The target is a PHB depolymerase family esterase from Nostocales.

Target sequence: MSVEKRSHDTSNSSLPYIFSPANTNKPAPLVLFLHGAKDRGTDINVLLKWGFPLFVDSSASLPYVFVAPQLPEGQTWVDRAEDVIALLDHIIATHSIDPSRVIISGFSLGTAGAWHIAASYPGRFAGLVAISGRVYPKH

Starting binder sequence: MIILPLGKNSYAVVIFAKDGIYVEVFKDGKEKLYKLKDGKLYEKKIEKVYKAKKNIKLPKTIEEAVELAIEILDLLKKLEK

Here is the predicted structure of the unmutated complex.
Amino acid sequence: MSVEKRSHDTSNSSLPYIFSPANTNKPAPLVLFLHGAKDRGTDINVLLKWGFPLFVDSSASLPYVFVAPQLPEGQTWVDRAEDVIALLDHIIATHSIDPSRVIISGFSLGTAGAWHIAASYPGRFAGLVAISGRVYPKH
Amino acid sequence: MIILPLGKNSYAVVIFAKDGIYVEVFKDGKEKLYKLKDGKLYEKKIEKVYKAKKNIKLPKTIEEAVELAIEILDLLKKLEK
Repeated sequence: MSVEKRSHDTSNSSLPYIFSPANTNKPAPLVLFLHGAKDRGTDINVLLKWGFPLFVDSSASLPYVFVAPQLPEGQTWVDRAEDVIALLDHIIATHSIDPSRVIISGFSLGTAGAWHIAASYPGRFAGLVAISGRVYPKH
Repeated sequence: MIILPLGKNSYAVVIFAKDGIYVEVFKDGKEKLYKLKDGKLYEKKIEKVYKAKKNIKLPKTIEEAVELAIEILDLLKKLEK
């Protein structure tokens, strides 16, 4: 099973991302995954070498839509938070997504990004999942 | 860590304990505890939250945690209906 490699372009920015569809035509949960610092760059394939995106790429069928954008070198998820939300809005508008079941997740730098984005855009996420690193909830 | 923001003044925290998975729900200043068993949530006395938190066992992978988060979210939505 292969993921799709896409780019979401706005008038001011471009955000490459990995996409995997859900195994249902009914409105599905969406999982937004934010990678760590070492996966930044211009080669989207580095996301698929390990962790959650590798699991998704290796899976035959998943009950959720998976979306994982890639940061360029030298940036953080704080820098690109608006672009991540624009991507989220785009996927919700163009696919069968249940907007009440959007989960944000992350690894390392992405965990901090997940907290920042969830706190900055209240009501947009039904869950925050972080396994590695210590994340201190502010809300 | 799994946190489910359920609404204004409402959220849930998932507790992974040696004897199972618990869901602590905070809503409008009140607190309830549930245990996840056989795909269902069973309300437990809030006193048991201390025992569950003393025996925390974390999931091994983020994908495992995400699948559980989605399952628990769906179950909590059914309780609200």

All structures and binding effects here are computed rather than measured, and they could be mistaken.

Trial 1. How does predicted affinity change when the binder takes the swaps I62N and E63L?

Result: It falls. Both positions lie in the binder's second helix, where I62 rests against the target's F52 and I131, and E63 against its F52 and F55. The variant has no reliable bound position. Polar asparagine seems a poor partner for those greasy side chains, but leucine could share the blame. The starting design remains the parent, the best design so far.

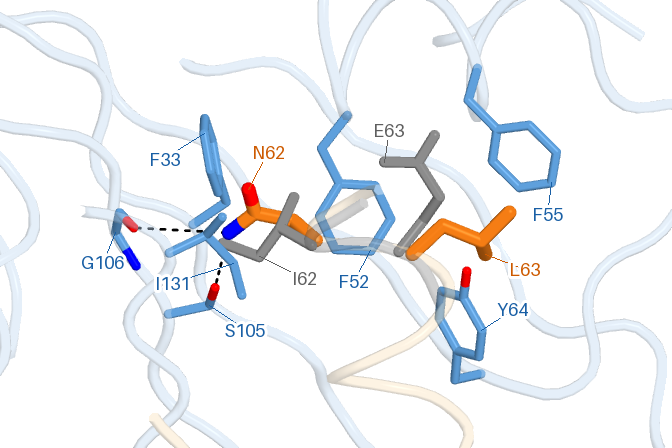
I62N and E63L near target F52, F55 and I131, with old side chains gray, new ones orange and target residues blue. Throughout, dashed lines are the polar contacts of just the one model drawn; a bond that most other predictions lack is treated as absent in the text.

Trial 2. What happens to binding if we go with E63W and V66F?

Result: It is predicted to weaken, and no convincing complex forms. The parent's V66, a helical turn beyond E63, nestles among the target's V31, F52 and V129. Phenylalanine may be too large for that space, though tryptophan adds bulk next to target F52 as well. Neither swap is kept.

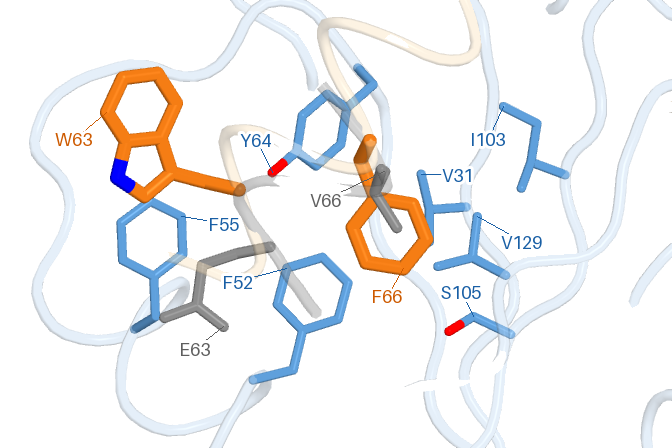
E63W and V66F with target V31, F52, F55 and V129.

Trial 3. Should A69E go into the affinity-maturation round?

Result: No; it seems to undermine predicted binding. A69, in the same helix, only grazes the target's V129, yet with glutamate the binder cannot be placed with confidence. A longer, charged side chain probably has trouble fitting against this nonpolar target strand. Even a light contact can mark a restricted space.

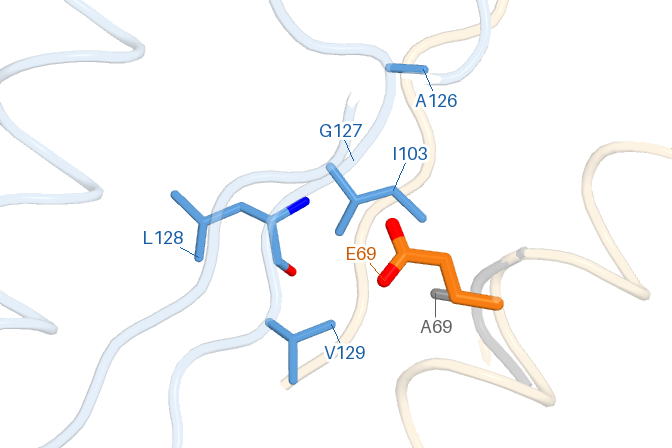
A69E beside target I103 and the stretch from A126 to V129.

Trial 4. What would you expect I70M and L73Y to do to the strength of binding?

Result: Probably weaken it, according to the prediction. Farther along the helix, I70 meets the target's P29 and Y64, while L73 leans on its R101 and A126, all loop residues. The variant's placement is uncertain. Flexible methionine or bulky tyrosine may fit less neatly than the branched originals, but their effects cannot be separated, and both are dropped.

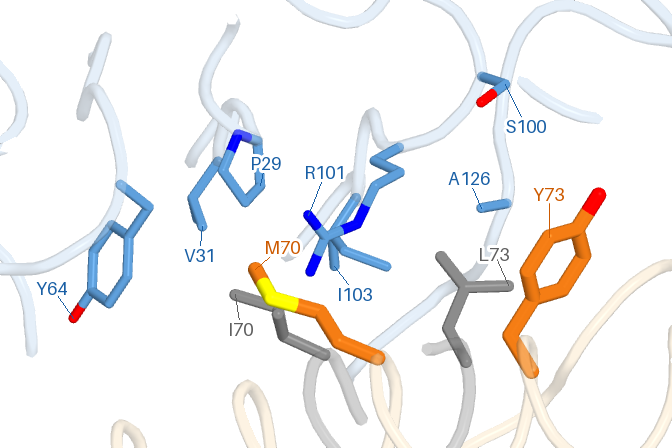
I70M and L73Y with target P29, Y64, R101 and A126.

Trial 5. In which direction do V66E and D74S shift affinity for the target?

Result: Downward; predicted affinity drops, and no dependable binding mode emerges. Glutamate puts a charge where V66 sits among the target's V31, F52 and V129. Serine removes the charge that lets the helix's D74 form a salt bridge with target R101. Either could be costly, and the parent stays.

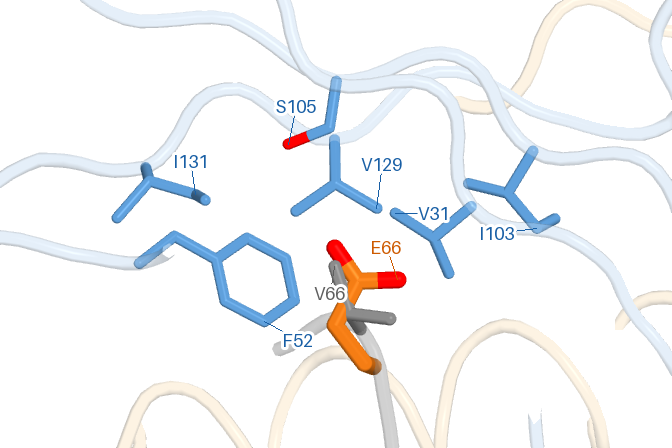
V66E among target V31, F52 and V129.

Trial 6. What change in predicted affinity follows from L73E alone?

Result: It falls. One might expect glutamate to pair with the target's R101, but the model finds no trustworthy complex. Leucine lies against R101 and target A126, so this position probably needs nonpolar contact more than another charge. Arginine has a hydrocarbon stretch that leucine can use. L73 is retained.

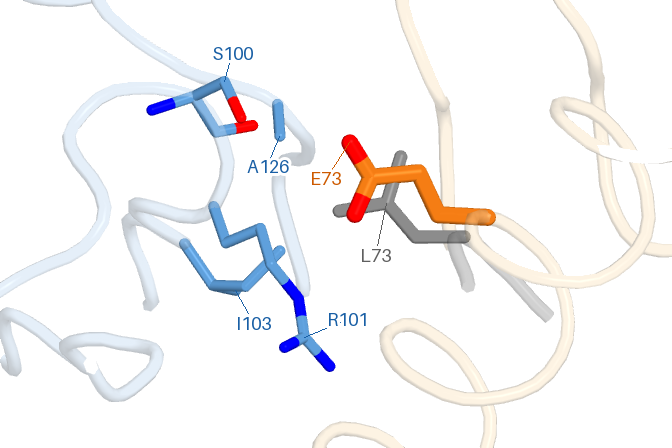
L73E near target R101 and A126.

Trial 7. What happens to binding with A65G?

Result: Very little; the prediction is roughly unchanged. A65, in the second helix, touches the target's I131. Glycine gives up that contact and just brushes target V129. The methyl group apparently contributes little, but removing it brings no gain, so alanine stays.

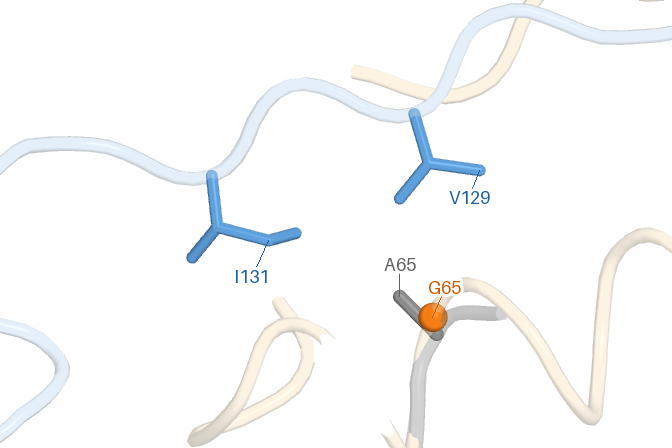
A65G next to target V129 and I131.

Trial 8. Does T61N belong in the affinity-maturation round?

Result: Yes; it seems to boost predicted binding. T61 lies in the loop just before the second helix and makes only glancing contact with the target's I131. Asparagine has no lasting contact with the target, so the contacts do not explain the gain. An effect on the binder's own shape is possible. The T61N design becomes the parent.

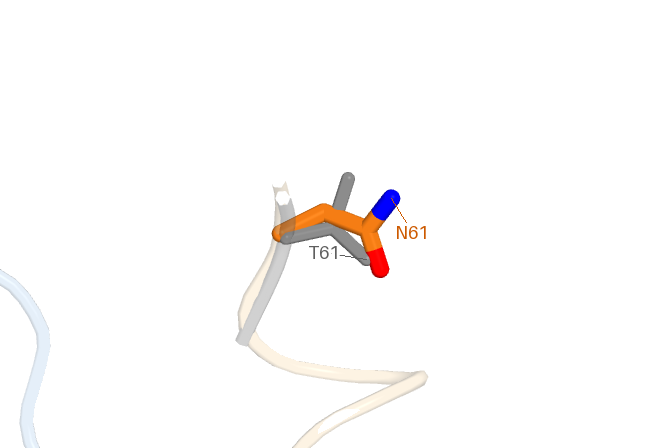
T61N, with no target residue close enough to be drawn.

Trial 9. What, if anything, should we expect from I3L with L4M?

Result: Probably weaker binding, by the prediction. These positions belong to the binder's first strand. I3 rests on the target's W115 and forms a backbone hydrogen bond with its L128, while L4 skims its A126 and G127. The variant does not settle into a credible complex. Isoleucine favors strand geometry more than leucine does, which might matter, but L4M is not ruled out. Both are discarded.

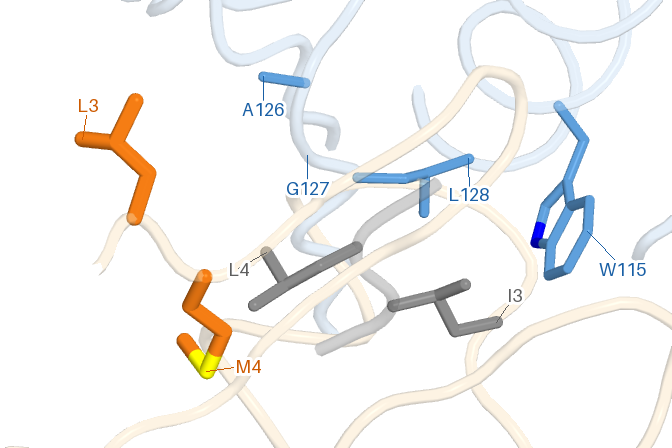
I3L and L4M, laid onto the earlier design's pose, with target W115, A126, G127 and L128.

Trial 10. Which way do I3S and E63W move affinity?

Result: Neither way; predicted affinity is about the same. Serine loses the hold that I3 has on the target's W115 and L128. Tryptophan keeps the contacts of E63 with target F52 and F55, adds target G51, and the binder shifts position. A gain at one site might offset a loss at the other. Since tryptophan can be accommodated here, suspicion in trial 2 leans toward V66F, although the backgrounds differ. The parent is unchanged.

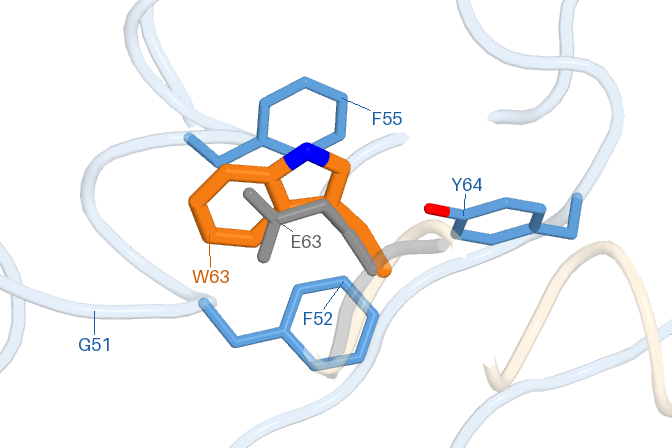
E63W against target G51, F52 and F55.

Trial 11. How does predicted affinity respond to M1A?

Result: It falls. M1 begins the first strand, laying its side chain on the target's W115 and hydrogen bonding through its backbone to target A130. With alanine, the bound arrangement becomes doubtful. Alanine could still make the backbone bond, so the likely loss is methionine's long nonpolar reach to the tryptophan ring. M1 stays.

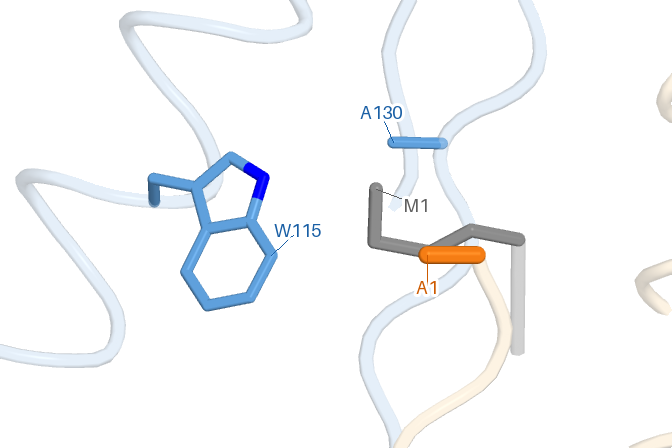
M1A with target W115 and A130.

Trial 12. What happens to binding if we choose I62K?

Result: It is predicted to become much weaker, with no reliable placement on the target. In the current parent, I62 sits among the target's F33, F52 and I131. Lysine would bring a charge into this hydrophobic cluster, probably giving up water without finding a partner. That reading also fits the loss with I62N in trial 1, and isoleucine is kept.

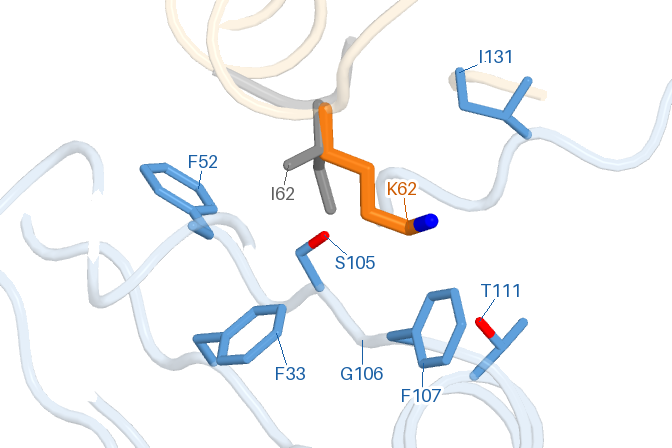
I62K among target F33, F52 and I131.

Trial 13. Should K77R go forward for affinity maturation?

Result: Yes; predicted binding improves. Toward the end of the second helix, K77 hydrogen bonds to the target's S100, including its backbone. Arginine preserves that bonding and also lies against the serine. Its broad, flat tip plausibly fits this loop more closely while carrying the same charge. K77R joins T61N in the new parent.

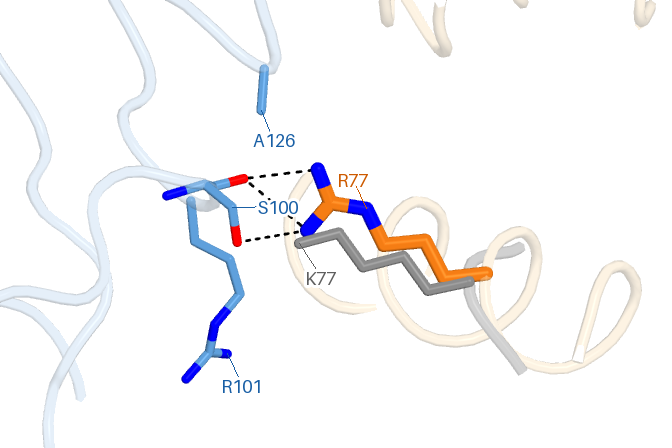
K77R beside target S100, R101 and A126.

Trial 14. What would you expect I2V and P5R to do to binding strength?

Result: Probably strengthen it, the prediction says. In the first strand, valine touches the target's V129 just as I2 does. R5 keeps proline's contact with target A126 and adds a backbone hydrogen bond to it. Proline lacks a backbone NH, so replacing it may let the strand pairing extend. That is an inference, since neither swap is tested alone. Both pass into the parent.

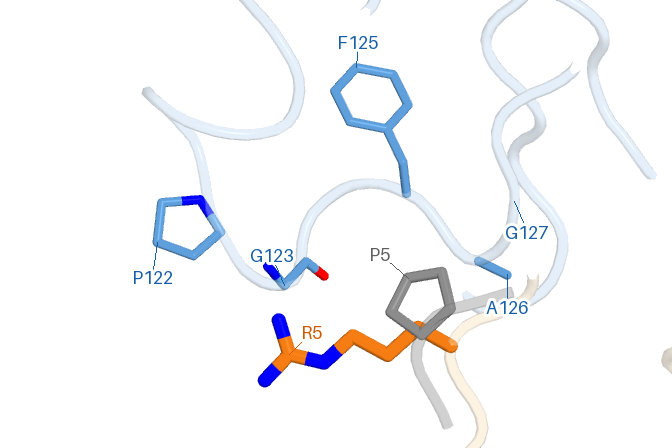
P5R with target P122, G123, F125, A126 and G127.

Trial 15. In which direction does D74E shift affinity?

Result: Neither; predicted affinity holds level. Glutamate maintains aspartate's salt bridge with the target's R101 and adds some side-chain contact with it. Either acid appears able to reach the arginine, and the extra length earns nothing evident. The parent keeps D74.

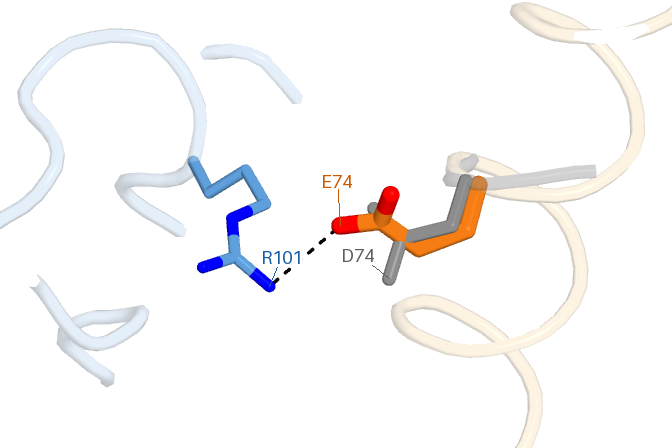
D74E with target R101.

Trial 16. What becomes of predicted affinity with V2I and V23I?

Result: It falls. Position 2 returns to isoleucine and still contacts the target's V129. Position 23, in the binder's third strand, has no persistent target contact with either residue. The contacts leave the loss unexplained; added bulk might disturb the binder's own core. Both valines stay.

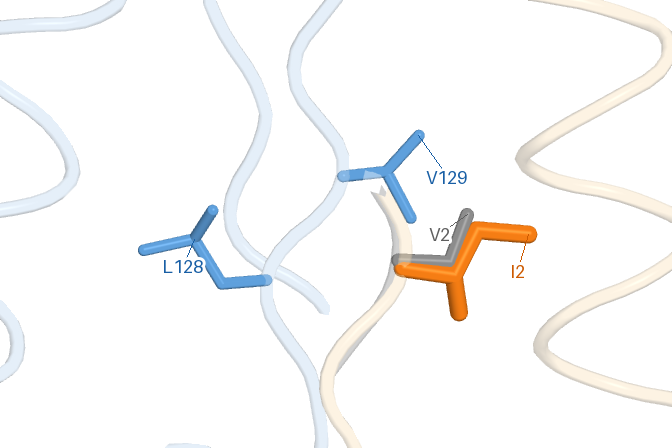
V2I near target L128 and V129.

Trial 17. What happens to binding if we go with S10A and K78E?

Result: Nothing much; the prediction is about the same. Position 10 is in the second strand and position 78 in the second helix, and neither engages the target consistently before or after. That probably explains why even a charge reversal passes quietly. Neither swap is adopted.

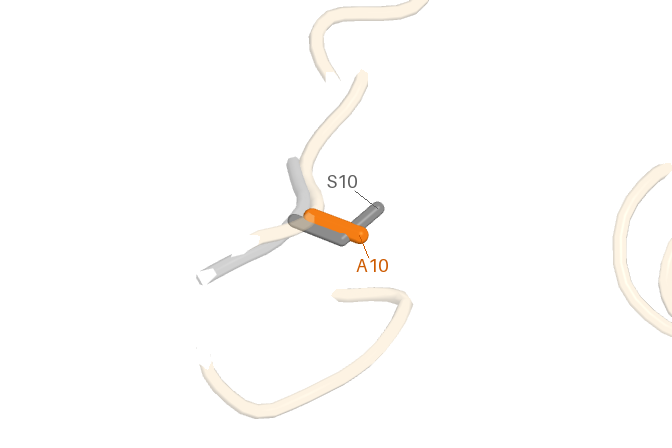
S10A, with no target residue near enough to be drawn.

The best design overall is the parent from trial 14, carrying I2V, P5R, T61N and K77R. Its modelled interface is confident, and it is predicted to bind far better than the start.

Final binder sequence: MVILRLGKNSYAVVIFAKDGIYVEVFKDGKEKLYKLKDGKLYEKKIEKVYKAKKNIKLPKNIEEAVELAIEILDLLRKLEK

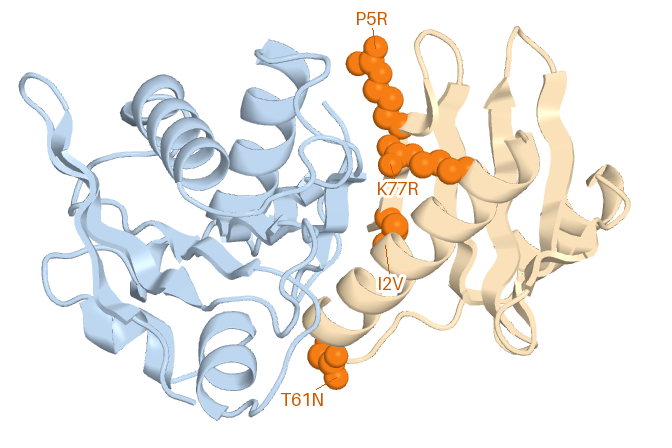
The whole final complex, with the target pale blue, the binder pale orange and side chains that differ from the start as orange spheres.

So what does this target want from a binder? The predictions favor a strand and a helix working together. The strand makes backbone hydrogen bonds from binder positions 1, 3 and 5 to target A130, L128 and A126. They favor a long nonpolar side chain at position 1, joining I3 against target W115, and valine at 2 with arginine at 5, a pair supported only jointly.

On the helix, they favor keeping branched hydrophobic residues: I62 against target F33, F52 and I131, V66 against target V31, F52 and V129, I70 against target P29 and Y64, and L73 against target R101 and A126. The evidence is most direct for 62 and 73. Position 63, facing target F52 and F55, seems more accommodating. At the polar end, either acid at 74 serves target R101, and arginine at 77 suits target S100. Asparagine is preferred at 61, for reasons unknown.

The predictions argue against shortening M1 to alanine, against lysine at 62, and against glutamate at 69 or 73. Swaps made in pairs also suggest caution with charge or aromatic bulk at 66.